The target is a polymerase beta nucleotidyltransferase domain-containing protein from Bacteroidota.

Target sequence: MIHRSLQKYLPQMISLFKKHKVKNAYVFGSAVTGNFNEKSDVDFLVNLNEGLDPVDAGEHLWDLADELEELLNRKIDLLTERSLKNPFFIKELSETKVVIYG

Starting nanobody, numbered sequentially along the chain: EVQLVESGGGLVKPGGSLRLSCAASGFSIDDYVMAWFRQAPGKEREFVSAILSDGILFYARSVKGRFTISRDNAKNSLYLQMNSLRAEDTAVYYCAAGELFGGSDNTEHYQYWGQGTLVTVSS

In silico complex, binder last:
């Protein structure tokens, strides 16, 4: 599961996902592998609702990243599932990602 | 061999327009995150705009409404239309390709870079 220090923010993260048209979201990387500390980045994988205008979608993702950084007081990496092409990375994500919304 | 070659830079007056091009070879641009970055003298390289492989579009706040990123898959080329140019837009502009979008100023997610094209905005 995700690291305990992040679990307390889960209701607020879910509120942000709803605000920004997120269909489902996952955490991956150190926050789920156990190498997580106070200086670690938090890595999110998100999928947006279908049918969004491309510029609006970009603005939602950008604002979501900023708001998550503010909420968690950490750097955030934010990826979309449909933009991934590296098969090694995709395989690693499928083995380690944890659903947090949707 | 992957290559990105920028062109279209030049000298322009404030309020003017330029269109930058980036010709890609060795990969298909619609499979990658394609982005424009810029670096003014004495400053760090900064994010300008990106287009994800699924078509989602990003613009830095300083350029939104003035710049338009686009791609032409038949020519395997990325473009940046720059309108209403200002002196602070003066910089070397770089085309970049990567597998991930990592947010603003996150150059580490881009594995391939062009050599840059100079844009100078001066009266």

Nothing here is measured in the lab: the structures are predicted, and each outcome is judged by a computed score.

## Candidate 1: serine at 100

Serine in place of Leu100, in the binder's CDR3 loop, leaves predicted affinity about the same. Leucine rests against target Leu79 and Phe89, while the small, polar serine reaches only Leu79. The Phe89 contact therefore seems dispensable, and the starting design remains the current lead.

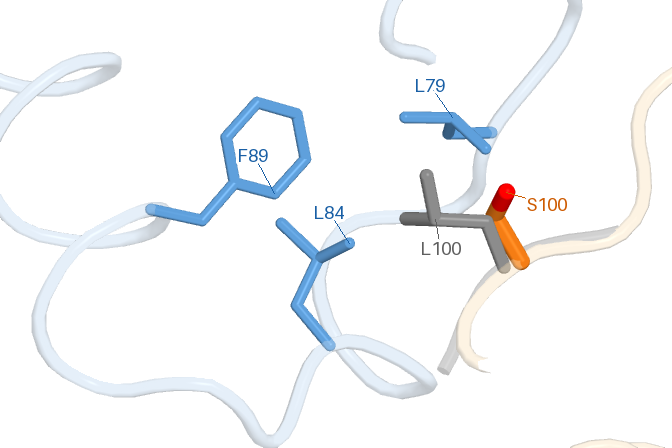
Serine (orange) in place of binder Leu100 (gray), with target Leu79, Leu84 and Phe89 in blue. These views use one predicted model apiece and draw its polar contacts as dashes; the text follows the consensus of the predictions, so the two can differ.

## Candidate 2: tyrosine at 106

Tyrosine in place of Asn106, also in CDR3, is computed to be neutral and is not kept. Asparagine only grazes target Asp77, and the larger ring finds no steady partner. Binder Ser104 loses its contact with target Trp62, at no evident cost.

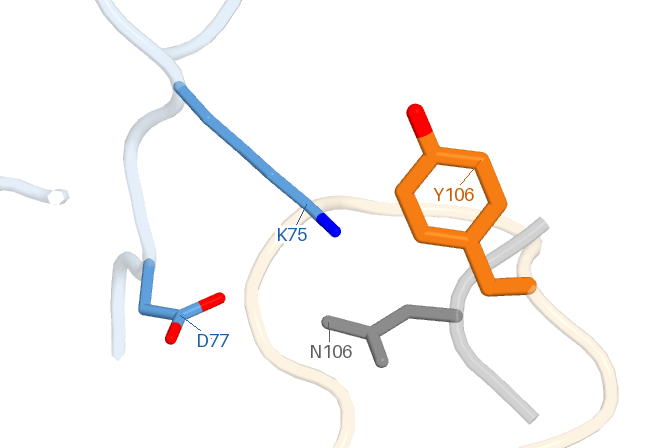
Tyrosine in place of binder Asn106, with target Lys75 and Asp77.

## Candidate 3: aspartate at 57

With aspartate in place of Leu57, in CDR2, predicted affinity decreases sharply. Leucine lies against target Pro54 and Val55, and its backbone hydrogen-bonds to that of Pro54. A charged group probably suits this nonpolar patch poorly, but the variant cannot be placed reliably on the target, so its contacts are unknown.

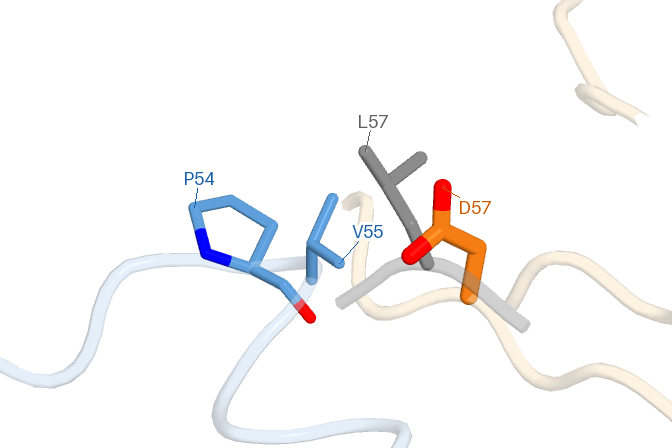
Aspartate in place of binder Leu57, with target Pro54 and Val55.

## Candidate 4: glycine at 100

Glycine in place of Leu100 is about level with the current lead by the score, and leucine stays. Packing against target Leu79 and Phe89 gives way to faint contact with Leu79 and Ser83. As with serine, this suggests that a side chain can sit in an interface yet contribute little.

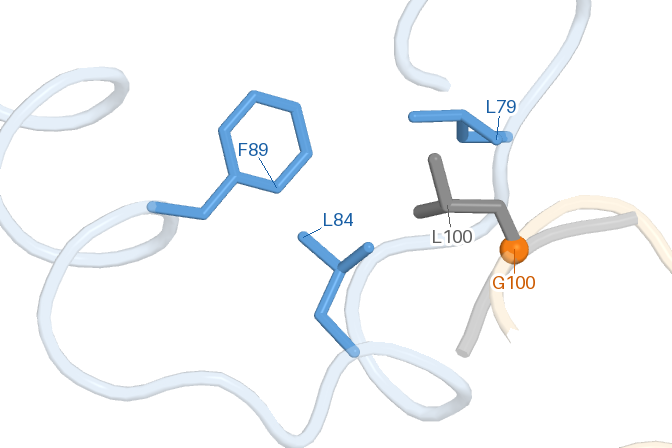
Glycine in place of binder Leu100, with target Leu79, Leu84 and Phe89.

## Candidate 5: isoleucine at 58

Isoleucine in place of Phe58, in CDR2, leaves predicted affinity essentially unchanged and is not adopted. Phenylalanine spans Gly58, Leu61 and Trp62 on a target helix, whereas isoleucine misses Leu61. Two new links may compensate: a salt bridge from binder Arg61 to target Asp63, and a hydrogen bond from binder His109 to target Asp77.

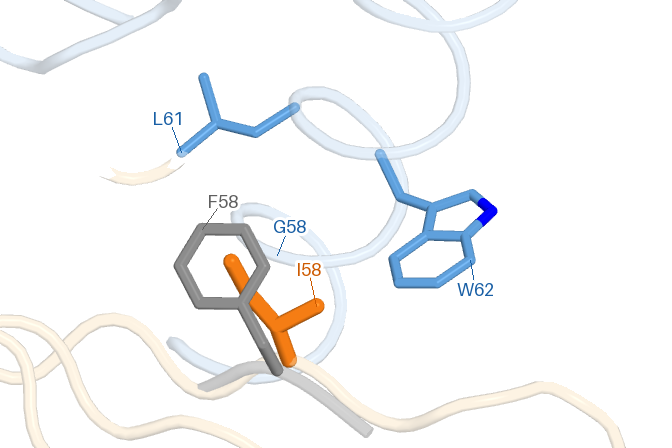
Isoleucine in place of binder Phe58, with target Gly58, Leu61 and Trp62.

## Candidate 6: glycine at 57

Glycine in place of Leu57 is computed to be strongly unfavorable. Again, no trustworthy binding arrangement emerges. Glycine adds no charge, so the problem it shares with aspartate is plausibly the loss of leucine's nonpolar bulk against target Pro54 and Val55, which may also steady the backbone hydrogen bond.

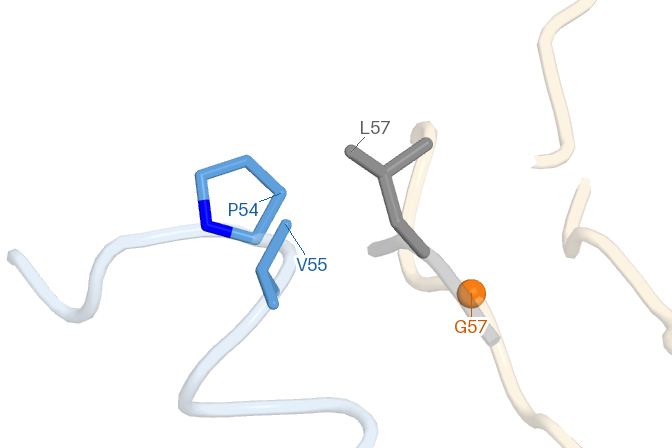
Glycine in place of binder Leu57, with target Pro54 and Val55.

## Candidate 7: methionine at 56

Methionine in place of Ile56, in CDR2, is far inferior by the score. Isoleucine nestles against target Ala57 and Leu61, while the variant's position on the target is uncertain. Both residues are hydrophobic, so the compact, branched shape of isoleucine may be what counts.

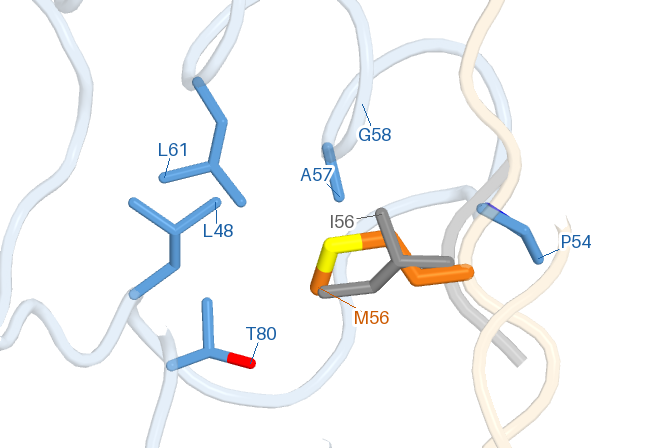
Methionine in place of binder Ile56, with target residues including Ala57, Leu61 and Thr80.

## Candidate 8: glutamine at 52

With glutamine in place of Leu52, in CDR2, predicted affinity increases. Leucine's packing against target Ser83 is exchanged for a hydrogen bond to target Thr80, and binder Ser104 leaves target Trp62. An amide likely suits these two hydroxyl-bearing neighbours better than a hydrocarbon does. This candidate becomes the current lead.

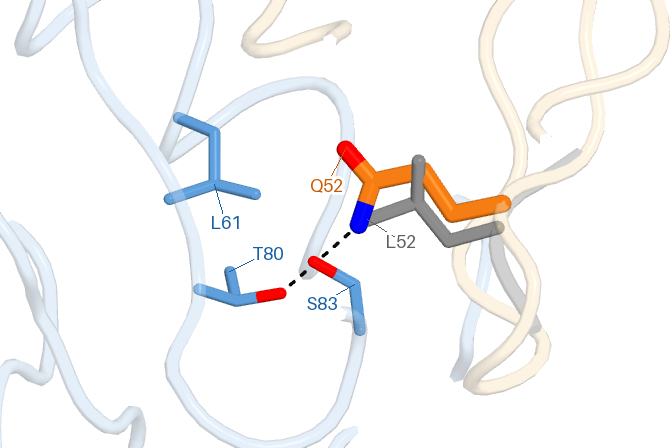
Glutamine in place of binder Leu52, with target Leu61, Thr80 and Ser83.

## Candidate 9: tryptophan at 58

Tryptophan in place of Phe58 is computed to be highly unfavorable relative to the new lead. It keeps target Leu61 and Trp62 but loses Gly58. Binder Tyr59 also comes away from target Val55, although binder Phe101 gains target Leu79. The double ring may be too bulky to sit closely against the helix.

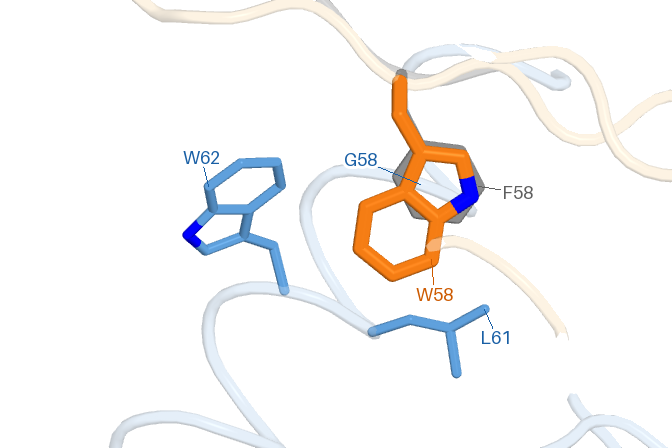
Tryptophan in place of binder Phe58, with target Gly58, Leu61 and Trp62.

## Candidate 10: leucine at 58

Leucine in place of Phe58 greatly decreases predicted affinity. It touches target Gly58 and Trp62 but falls short of Leu61. Isoleucine makes the same contacts without penalty, perhaps because that candidate gains polar links elsewhere, or because it still carries binder Leu52.

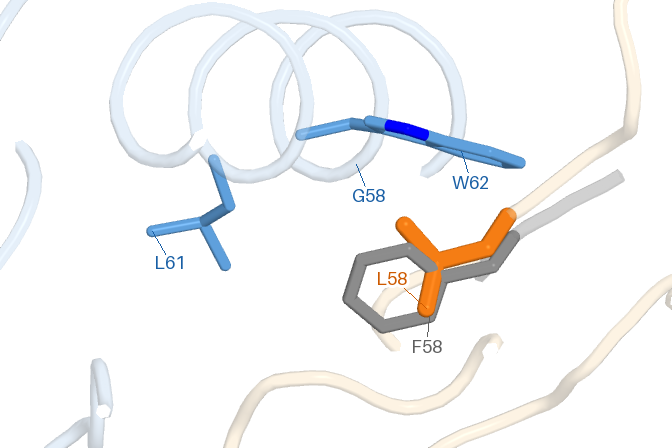
Leucine in place of binder Phe58, with target Gly58, Leu61 and Trp62.

## Candidate 11: asparagine at 103

Asparagine in place of Gly103, in CDR3, is comparable by the score and is not carried forward. Glycine's backbone hydrogen bond to target Trp62 gives way to bonds with the backbone of target Ile76 and Leu78, while binder Asp105 settles against Trp62. New hydrogen bonds need not bring a net gain, since polar groups give up water to form them.

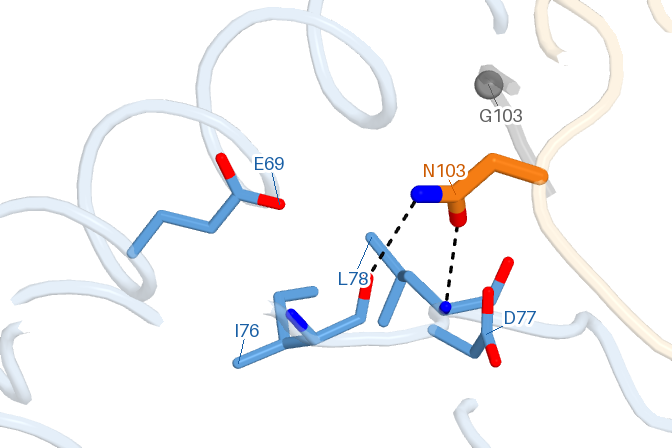
Asparagine in place of binder Gly103, with the old binder overlaid on the new pose and target Glu69, Ile76, Asp77 and Leu78.

## Candidate 12: valine at 58

Valine in place of Phe58 is far inferior by the score. Of the ring's three target partners, this short side chain retains only Trp62. Binder Arg61 gains a salt bridge to target Asp66 and binder Phe101 meets target Leu79, but these apparently cannot replace the lost cover over the helix.

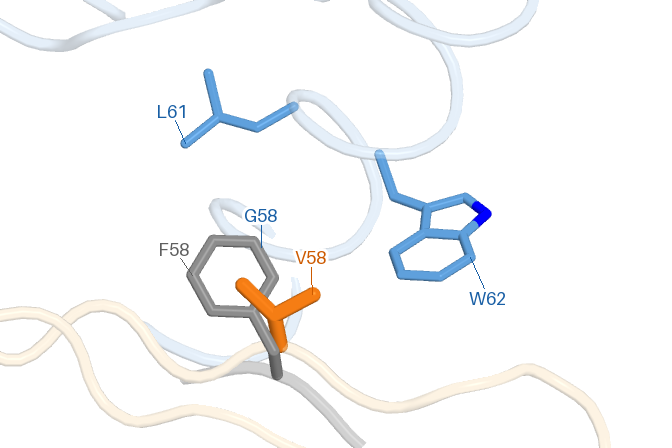
Valine in place of binder Phe58, with target Gly58, Leu61 and Trp62.

## Candidate 13: methionine at 58

With methionine in place of Phe58, predicted affinity decreases steeply. Target Gly58 and Trp62 stay in contact, but Leu61 does not, and binder Tyr59 loses target Val55. A hydrogen bond from binder His109 to target Asp77 brings no rescue. A flexible chain seems a poor stand-in for the flat ring.

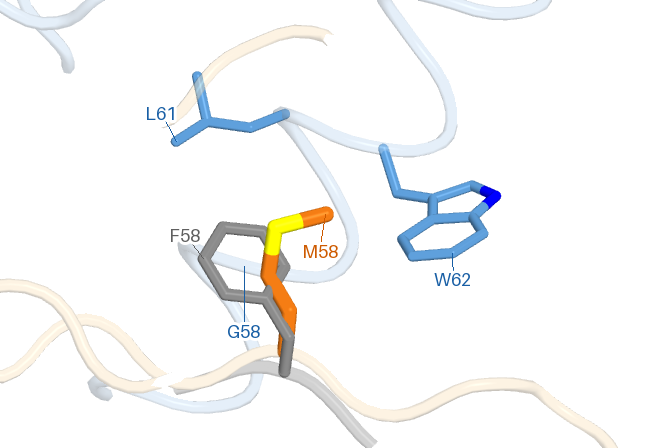
Methionine in place of binder Phe58, with target Gly58, Leu61 and Trp62.

## Candidate 14: methionine at 55

Methionine in place of Gly55, in CDR2, is computed to be very unfavorable. It presses on target Pro54, which glycine only brushes, and the binder shifts. Binder Ser53 loses its hydrogen bond to the backbone of target Ser83, and binder Asp54 loses target Thr80 and Arg82, though binder Glu99 gains a bond to target Asn86. The added bulk probably pushes the loop off its polar partners.

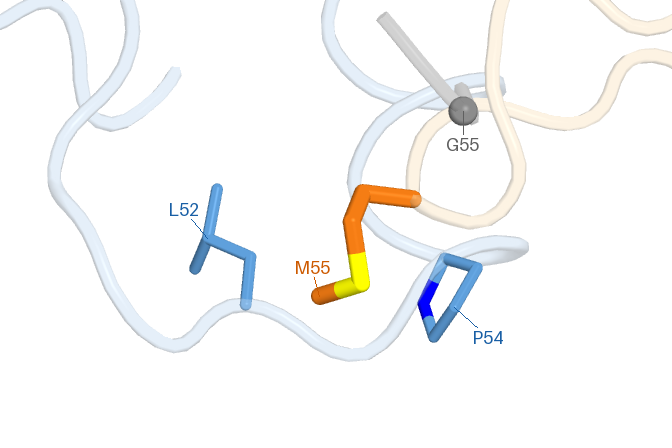
Methionine in place of binder Gly55, with the target's Leu52 and Pro54.

## Candidate 15: proline at 105

Proline in place of Asp105, in CDR3, is superior by the score and joins Gln52 in the current lead. Neither residue touches the target consistently, so direct contacts do not explain the gain. Proline restricts the backbone and may help shape the loop: binder Leu100 regains target Phe89, and binder Phe101 now meets target Leu79.

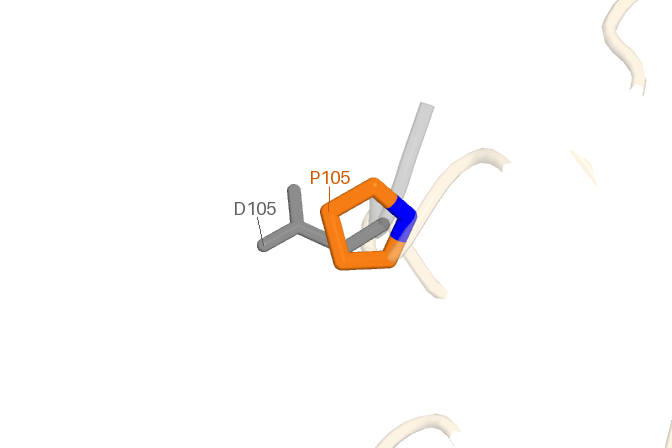
Proline in place of binder Asp105, with no target residue near enough to draw.

## Candidate 16: proline at 54

Proline in place of Asp54, in CDR2, decreases predicted affinity. Aspartate hydrogen-bonds to target Thr80 and lies against Arg82 and Ser83, whereas proline merely skims the target's own Pro54. Binder Ser53 also loses its bond to the backbone of target Ser83. Breaking this polar network is the likely cost.

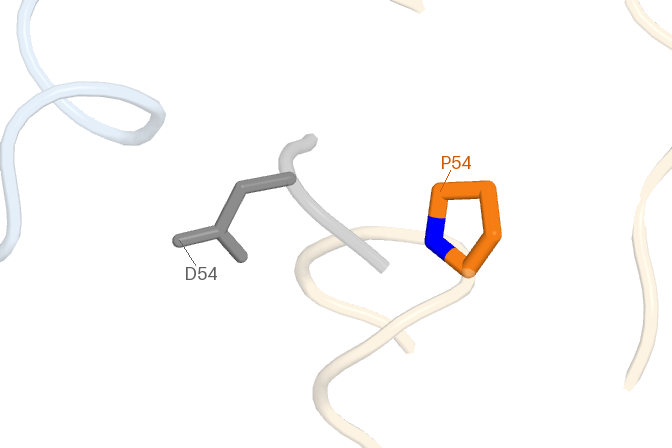
Proline in place of binder Asp54, with the old binder overlaid on the new pose and no target residue near enough to draw.

## Candidate 17: arginine at 52

Arginine in place of Gln52 is computed to be strongly unfavorable. It still hydrogen-bonds to target Thr80 and adds packing there. Binder Pro105 gains target Trp62, while binder Asp54 loses target Ser83. These changes hardly explain so large a drop, though arginine's length or charge may fit poorly.

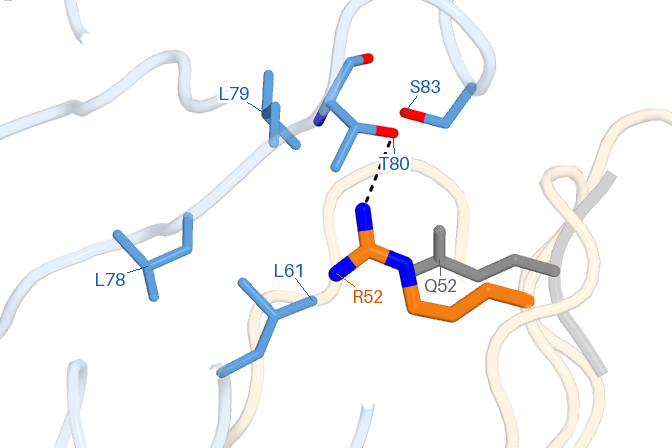
Arginine in place of binder Gln52, with target Leu61, Leu78, Leu79, Thr80 and Ser83.

## Candidate 18: glutamine at 54

Glutamine in place of Asp54 is far inferior by the score. It keeps target Arg82 but loses Ser83 and the hydrogen bond to Thr80. New contacts from binder Asp31, Ser53 and Leu100 to target Lys85, Arg82 and Asn86, respectively, do not make up the difference. Together with proline, this suggests a preference for aspartate's short, acidic side chain.

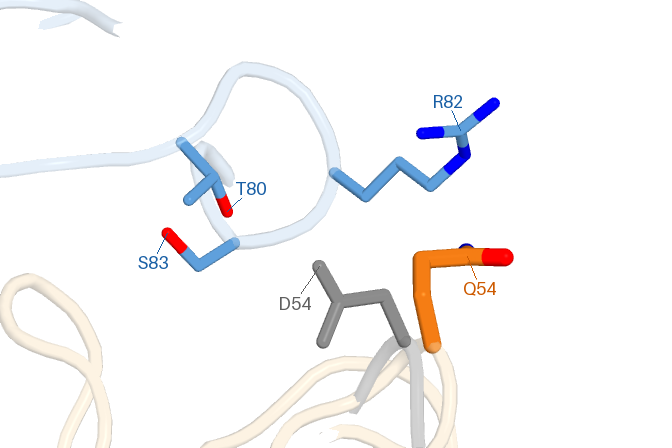
Glutamine in place of binder Asp54, with target Thr80, Arg82 and Ser83.

## Candidate 19: asparagine at 33

Asparagine in place of Val33, in CDR1, is computed to be favorable and is kept. Valine has no lasting target contact, while asparagine lightly touches target Ser83, and binder Gln52 now packs against that serine too. The benefit may be indirect, with a polar neighbour helping to position Gln52.

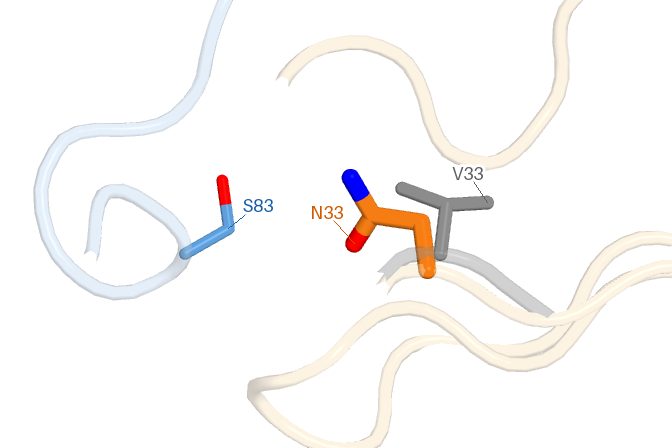
Asparagine in place of binder Val33, with target Ser83.

## What the predictions favor

The best design is candidate 19, which combines Asn33, Gln52 and Pro105 and is far superior to the start by the score.

Final sequence: EVQLVESGGGLVKPGGSLRLSCAASGFSIDDYNMAWFRQAPGKEREFVSAIQSDGILFYARSVKGRFTISRDNAKNSLYLQMNSLRAEDTAVYYCAAGELFGGSPNTEHYQYWGQGTLVTVSS

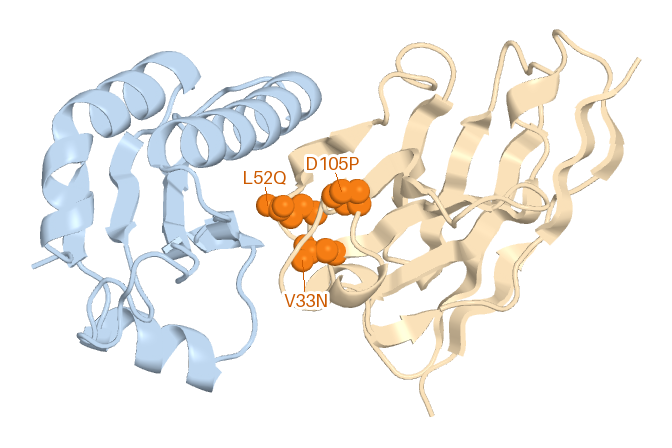
The final complex, with the target pale blue, the binder pale orange and side chains that differ from the start as orange spheres.

CDR2 carries most of this confidently predicted interface. Against the target's helical surface from Pro54 to Trp62, the predictions favor closely fitting hydrophobic side chains: binder Ile56, Leu57 and Phe58. Isoleucine is the only tolerated alternative at 58, and only the starting background supports it. Binder Phe47, Tyr59 and Lys64 add contacts with target Trp62, Val55 and Glu59, respectively, though their importance is untested.

Around target Thr80, Arg82 and Ser83, the predictions favor a polar network of binder Gln52, Ser53 and Asp54, with Asn33 alongside and a small glycine at 55. CDR3 appears more forgiving: the changes at 100, 103 and 106 make little difference, while proline at 105 helps without steady target contact.

The predictions disfavor aspartate or glycine at binder position 57, methionine at 55 or 56, arginine at 52, proline or glutamine at 54, and most replacements of Phe58. Extra contacts elsewhere seldom offset a disturbed CDR2.